Student: Which surface of small nuclear ribonucleoprotein E does this 70-residue minibinder cover?

The target is MNSSHKVQKIMVQPINLIFKFFQSQKRVSIWVFDQTNCHIEGQIIGFDEFMNLVLDKACEVKFKNGKEPKITKIGRILLKGDNITLISPVTESQ

The starting binder is SLRILAERLFRRLTPRGQRRVRNVERIARERGLRYKGMEIKRRGRVLILLYIFELPDGEYMIFLPLVELQ

In silico complex, binder last:
């Protein structure tokens, strides 16, 4: 479907973005279903077309009323794509 | 106001799915995210809505709420 006059091909595709994160080993922040007080951070080391992700060097970041998050190291974890609601690059520097 | 999902499809979602779609739109508006595209994956009565937004620094992020048809 390249260069079809019926369809513009300028859109960013989700799987290509995931591949870019995987290839660059960029750390990502992952929010799962309706959780509002915690998320998982890690490096994507595996993925598939259903957005199942394998994260390495993962940690849980849990927010509390005191504004100081609790960070718990996890290591390597599989996240089922059905449970993922948001994938965002960690834009944090220091 | 930001409306990305076609109204016909939005109306077919459960109330929970509708809230998730509106939350995506609200967060995108509040954070100044620029819409770049969407893909829908369907598994029976369940949809995974894959939204791509551009962050202000030029990076991309993905919302992928799982929603259900009524």
């Amino acid at each position: 479907m390249n260069s079809s006059h019926k369809v513009q091909k300028i859109m960013v595709q989700p799987i290509n973005l995931i591949f870019k994160f995987f290839q660059s080993q960029k750390r990502v922040s992952i929010w799962v279903f309706d959780q509002t007080n915690c998320h998982i951070e890690g490096q994507i080391i595996g993925f598939d077309e259903f957005m199942n992700l394998v994260l390495d060097k993962a940690c849980e970041v849990k927010f509390k009323n005191g504004k100081e998050p609790k960070i718990t190291k996890i290591g390597r974890i599989l996240l089922k794509g059905d449970n993922i609601t948001l994938i965002s690059p960690v834009t944090e520097s220091q | 106001s930001l409306r990305i999902l076609a109204e016909r499809l939005f109306r077919r979602l459960t109330p929970r799915g509708q809230r998730r779609v509106r939350n995506v739109e609200r967060i995108a508006r509040e954070r100044g995210l620029r819409y770049k595209g969407m893909e829908i994956k369907r598994r029976g009565r369940v949809l995974i809505l894959l939204y791509i937004f551009e962050l202000p620094d030029g990076e991309y992020m993905i919302f992928l709420p799982l929603v259900e048809l009524q």

Tutor: It covers a strand edge, the neighboring helix and nearby loops. Every structure and effect here comes from computation rather than measurement. Each mutant is compared with the template, the best design so far.

Student: What does the binder substitution L66H do?

Tutor: L66, on the fourth strand, rests against target D82. The substitution is expected to enhance affinity and enters the template. Histidine touches target G81 as well as D82, perhaps suiting this polar spot better.

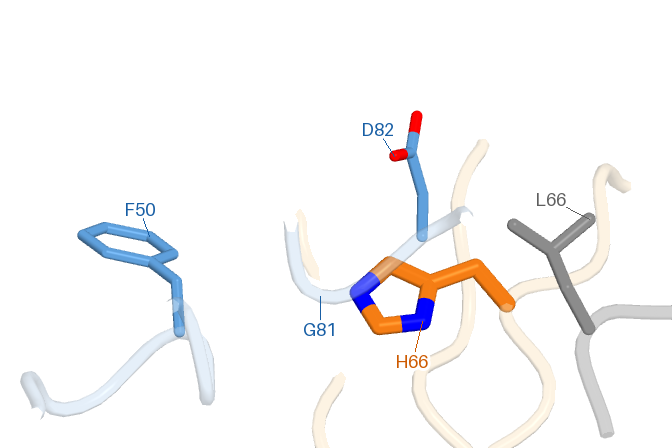
L66H is shown near target F50, G81 and D82, with the old side chain gray, the new orange and target residues blue. The close-ups each come from a single predicted structure, whose polar contacts are dashed; the text follows the consensus of the predictions, so the two can differ.

Student: And R12L/M61K?

Tutor: Helical R12 has no stable target contact, while third-strand M61 lies against target L86 and S88. This mutant is strongly disfavored by the calculation. No reliable binding arrangement emerges, possibly because lysine brings charge against a leucine, though either substitution could contribute.

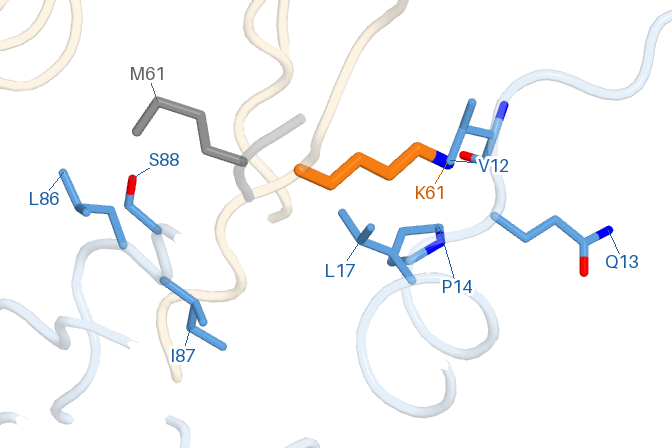
M61K is overlaid on the earlier pose near target L86, I87 and S88.

Student: How about I48E/I62V?

Tutor: I48 grazes target F50. Third-strand I62 nestles against target P14, L17 and I18 and pairs backbones with I87. The mutant is a far poorer predicted binder and cannot be placed confidently. Lost hydrophobic packing may be responsible.

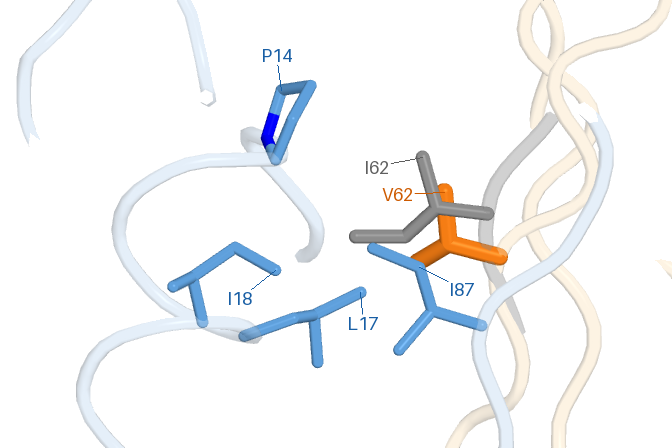
I62V appears with target P14, L17, I18 and I87.

Student: What happens with E39D?

Tutor: E39, on the first strand, just reaches target P14. Shortening it is expected to reduce affinity. Aspartate sits against that proline and binder H66 gains a hydrogen bond, so the contacts leave the decline unexplained.

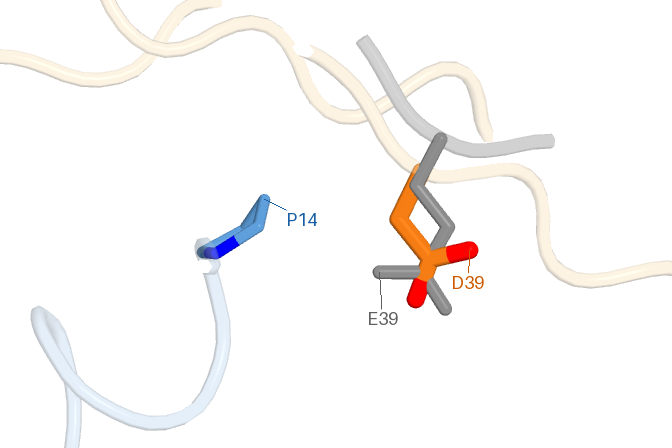
E39D is drawn beside target P14.

Student: And its neighbor, M38L?

Tutor: M38 makes no lasting target contact. Predicted affinity is essentially unchanged, so the template keeps methionine. Leucine also stays out of the interface.

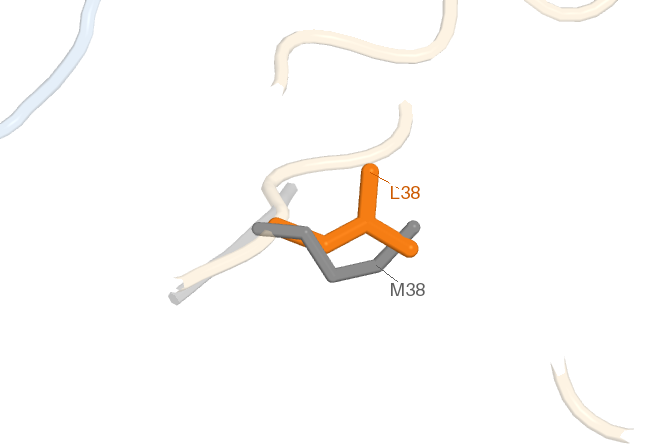
M38L has no target residue near enough to draw.

Student: What about R43A/H66N?

Tutor: First-strand R43 leans on target F50, and H66 on target G81 and D82. The calculation disfavors the pair. Alanine loses its contact, while asparagine trades packing for a hydrogen bond to target D82's backbone. Either loss could matter.

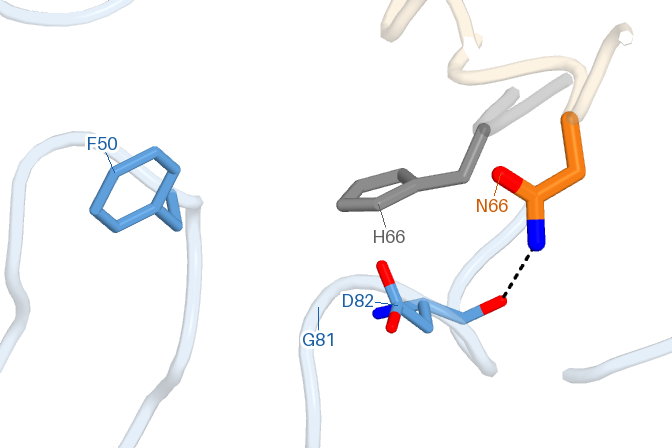
H66N appears with target F50, G81 and D82.

Student: How does L55E/Y60F fare?

Tutor: Second-strand L55 touches target P89, and third-strand Y60 covers target V12 and L17. It is a poorer predicted binder. Phenylalanine keeps those contacts whereas glutamate loses the proline, suggesting, without isolating, a cost at position 55.

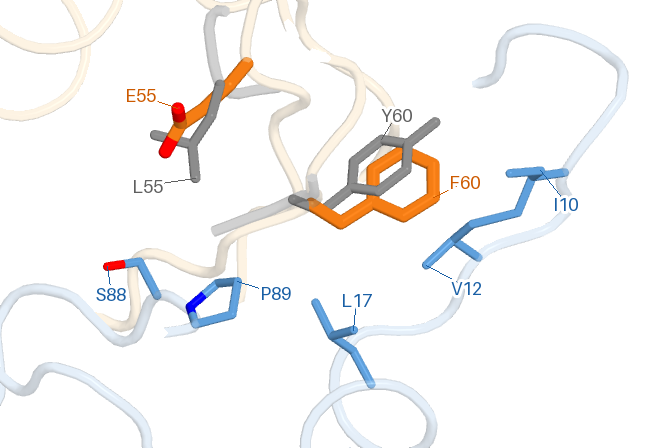
L55E/Y60F is shown near target V12, L17 and P89.

Student: And D57S/I62N?

Tutor: Loop residue D57 brushes target T91, while I62 meets the target helix. These substitutions are expected to reduce affinity sharply. Serine makes no steady contact. Asparagine keeps the strand pairing and hydrogen-bonds to target P14's backbone, but its amide probably suits nonpolar target L17 and I18 poorly.

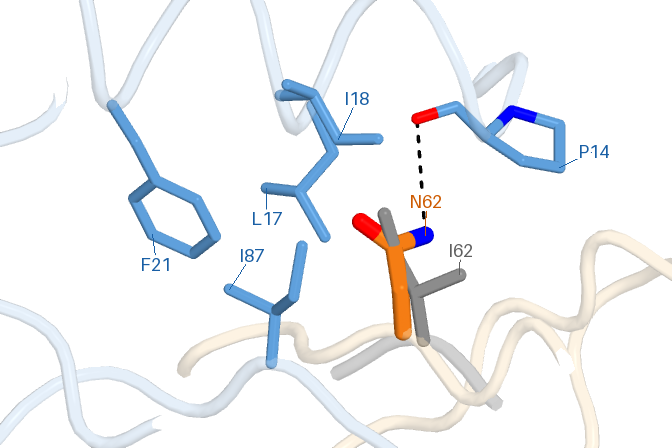
I62N sits among target P14, L17, I18, F21 and I87.

Student: What does I52K do?

Tutor: I52, on the second strand, contacts target V12 and P14. Lysine is disfavored by the calculation. It touches the same residues, so the cost may come from its charge or length on a nonpolar patch.

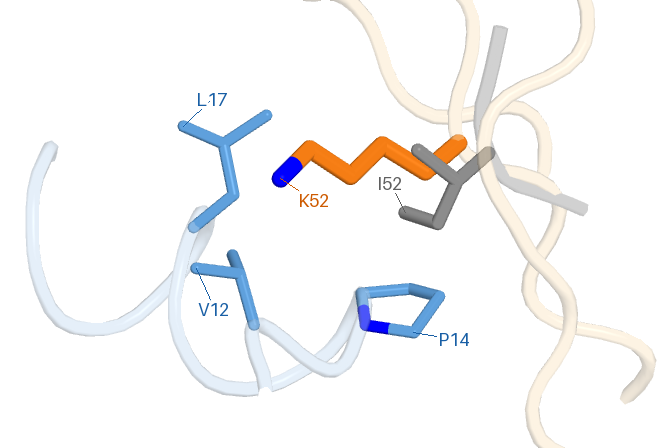
I52K appears beside target V12, P14 and L17.

Student: And N23M/F63Y?

Tutor: Helical N23 has no consistent target partner, and third-strand F63 rests on target L86. The result is a poorer predicted binder. Methionine skims target F33, and tyrosine touches target T85 and L86. These added contacts offer no clear explanation.

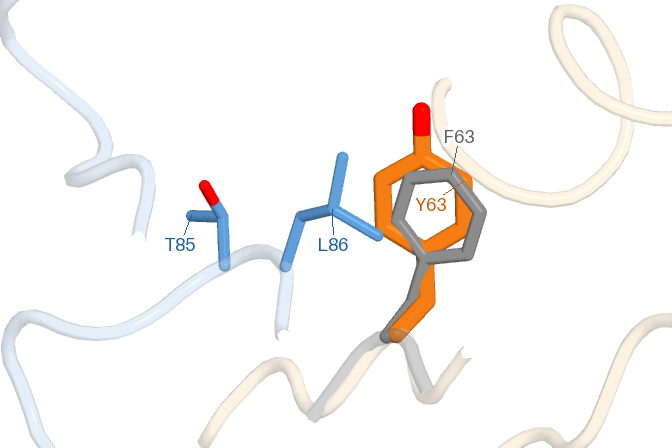
F63Y is drawn with target T85 and L86.

Student: What about E39V/L50K?

Tutor: E39 lightly touches target P14, while second-strand L50 fits against target P14 and M51. The calculation strongly disfavors this mutant and finds no dependable pose. Burying lysine's charge is a plausible cause, though the valine may contribute.

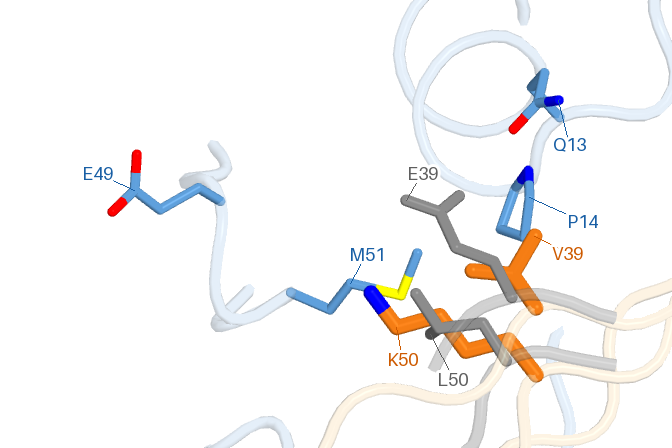
E39V/L50K is shown near target P14, E49 and M51.

Student: How does E59V compare?

Tutor: E59, on the third strand, lies against target P89. Valine is expected to reduce affinity. It retains that contact, but binder L55 loses its own with the proline, which may explain the cost.

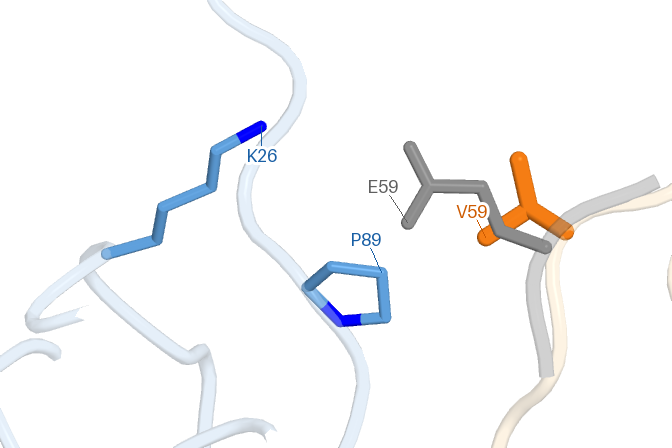
E59V appears with target K26 and P89.

Student: And I52R/L64P?

Tutor: I52 touches target V12 and P14. Loop residue L64 contacts target M51, I84, L86 and I87 and pairs backbones with T85. This is a much poorer predicted binder. Arginine meets target P14 and L17, while proline retains only target M51 and I84. Proline lacks an amide hydrogen and restricts the backbone, plausibly explaining the lost pairing.

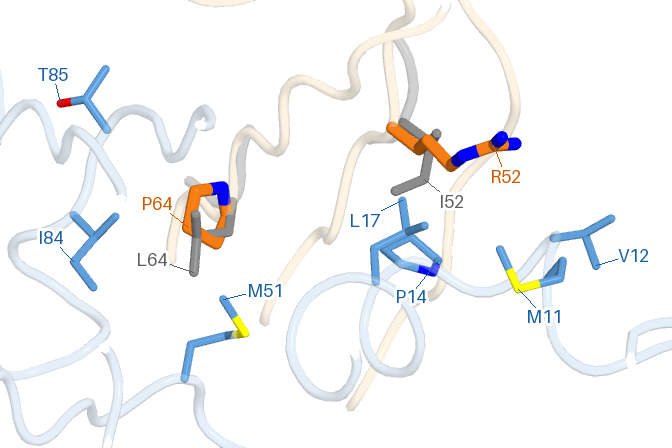
I52R/L64P is drawn near target V12, P14, M51, I84 and T85.

Student: What happens with L55R/F63L?

Tutor: L55 contacts target P89, and F63 target L86. The pair is expected to enhance affinity greatly and joins H66 in the template. Arginine hydrogen-bonds to target S88, T91 and the P89 backbone, while leucine keeps target L86. Binder D57 also bonds to target T91, and binder E59 forms a salt bridge with target K26. This polar network probably helps, although neither substitution is isolated.

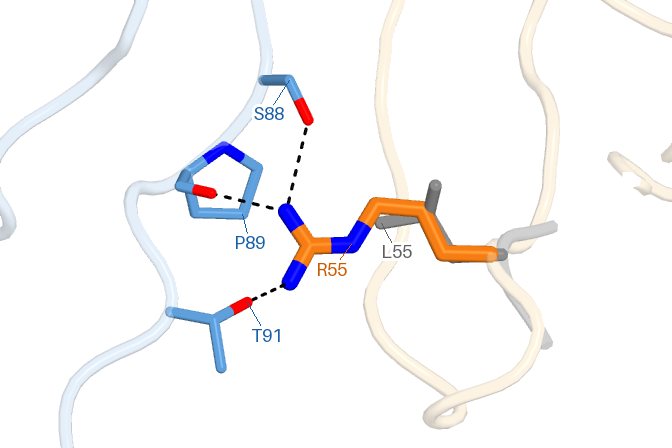
L55R appears with target S88, P89 and T91.

Student: How about R20W?

Tutor: R20, on the second helix, leans on target F33. Tryptophan is heavily disfavored by the calculation. It adds contact with target T85, but binder I48, D57 and E59 lose interactions, suggesting that its bulk shifts the binder.

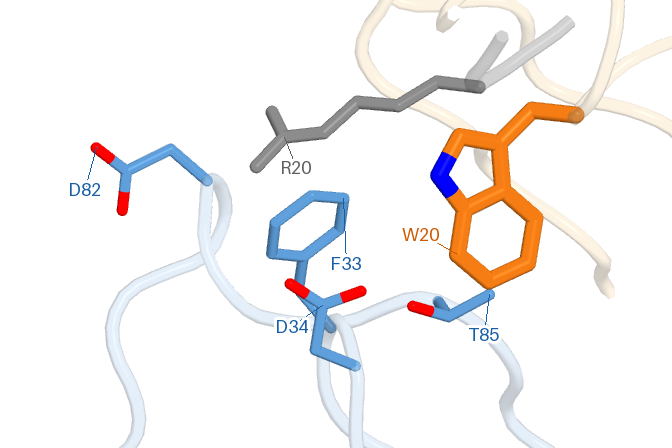
R20W is shown near target F33, D34, D82 and T85.

Student: And L64V/H66D?

Tutor: L64 meets target M51 and I84 through I87. H66 touches target G81 and D82, bonding to the latter's backbone. The mutant is a far poorer predicted binder. The hydrogen bonds at both positions survive, but valine loses leucine's packing and aspartate puts like charge beside target D82. Both could hurt.

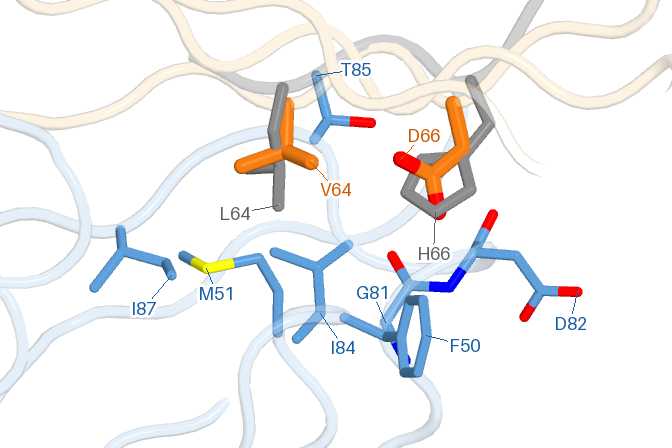
L64V/H66D appears near target M51, G81, D82, T85 and I87.

Student: What does I52A/L63F do?

Tutor: I52 rests on target V12 and P14, and L63 on target L86. This mutant is favored by the calculation and becomes the template. Those contacts persist, binder K36 pairs backbones with target V12, and binder R20 bonds to target D82's backbone, though binder D57 and E59 lose interactions. Alanine may allow a closer approach, but the restored phenylalanine could share the credit.

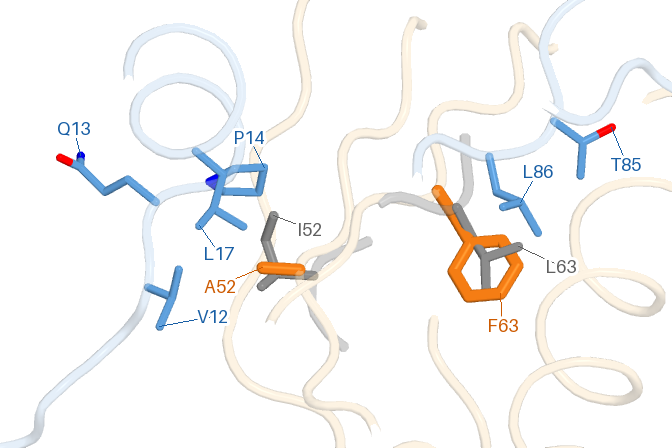
I52A/L63F is drawn with target V12, P14, T85 and L86.

Student: And A52Y/H66R?

Tutor: A52 touches target V12 and P14, while H66 contacts target G81 and D82 and bonds to F50's backbone. The pair is expected to reduce affinity greatly. Tyrosine keeps alanine's partners and arginine forms a salt bridge with target D82, but the new hydrogen bonds from binder K36 and R20 disappear. Crowding is a likely reason.

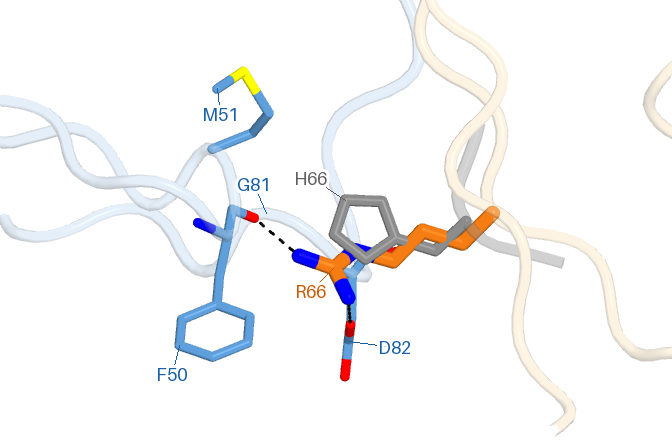
H66R is shown near target F50, M51, G81 and D82.

Student: Which design ranks highest overall?

Tutor: The one carrying I52A/L55R/L66H, a far better predicted binder than the start, with a confidently modelled interface.

Its sequence is SLRILAERLFRRLTPRGQRRVRNVERIARERGLRYKGMEIKRRGRVLILLYAFERPDGEYMIFLPHVELQ

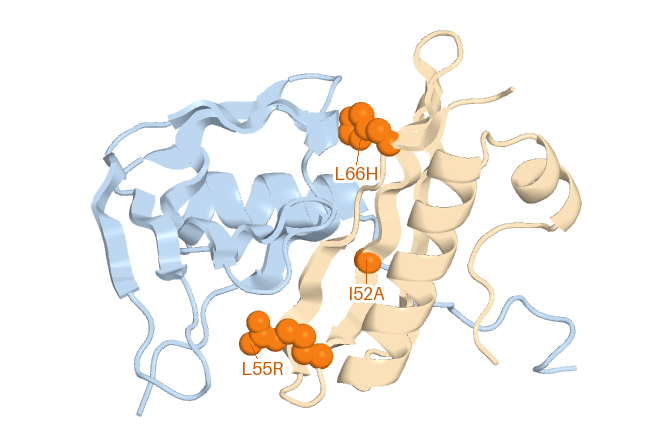
The final complex shows the target pale blue, the binder pale orange and side chains differing from the start as orange spheres.

Student: So what does this target want from a binder?

Tutor: The predictions favor backbone pairing with target T85 and I87, surrounded by hydrophobic side chains: binder L50 and I62 against the target helix, Y60 over target V12 and L17, M61 and F63 on target L86, and L64 reaching target M51. Around that core, they favor a small residue at binder position 52, a long hydrogen-bond donor at 55 and histidine at 66, with R20, E39, R43 and E59 retained.

They disfavor mutants with charged or polar residues in the core, proline or valine at 64, lysine, arginine or tyrosine at 52, or tryptophan at 20. Many of these preferences rest on paired substitutions, so each position's share remains an inference.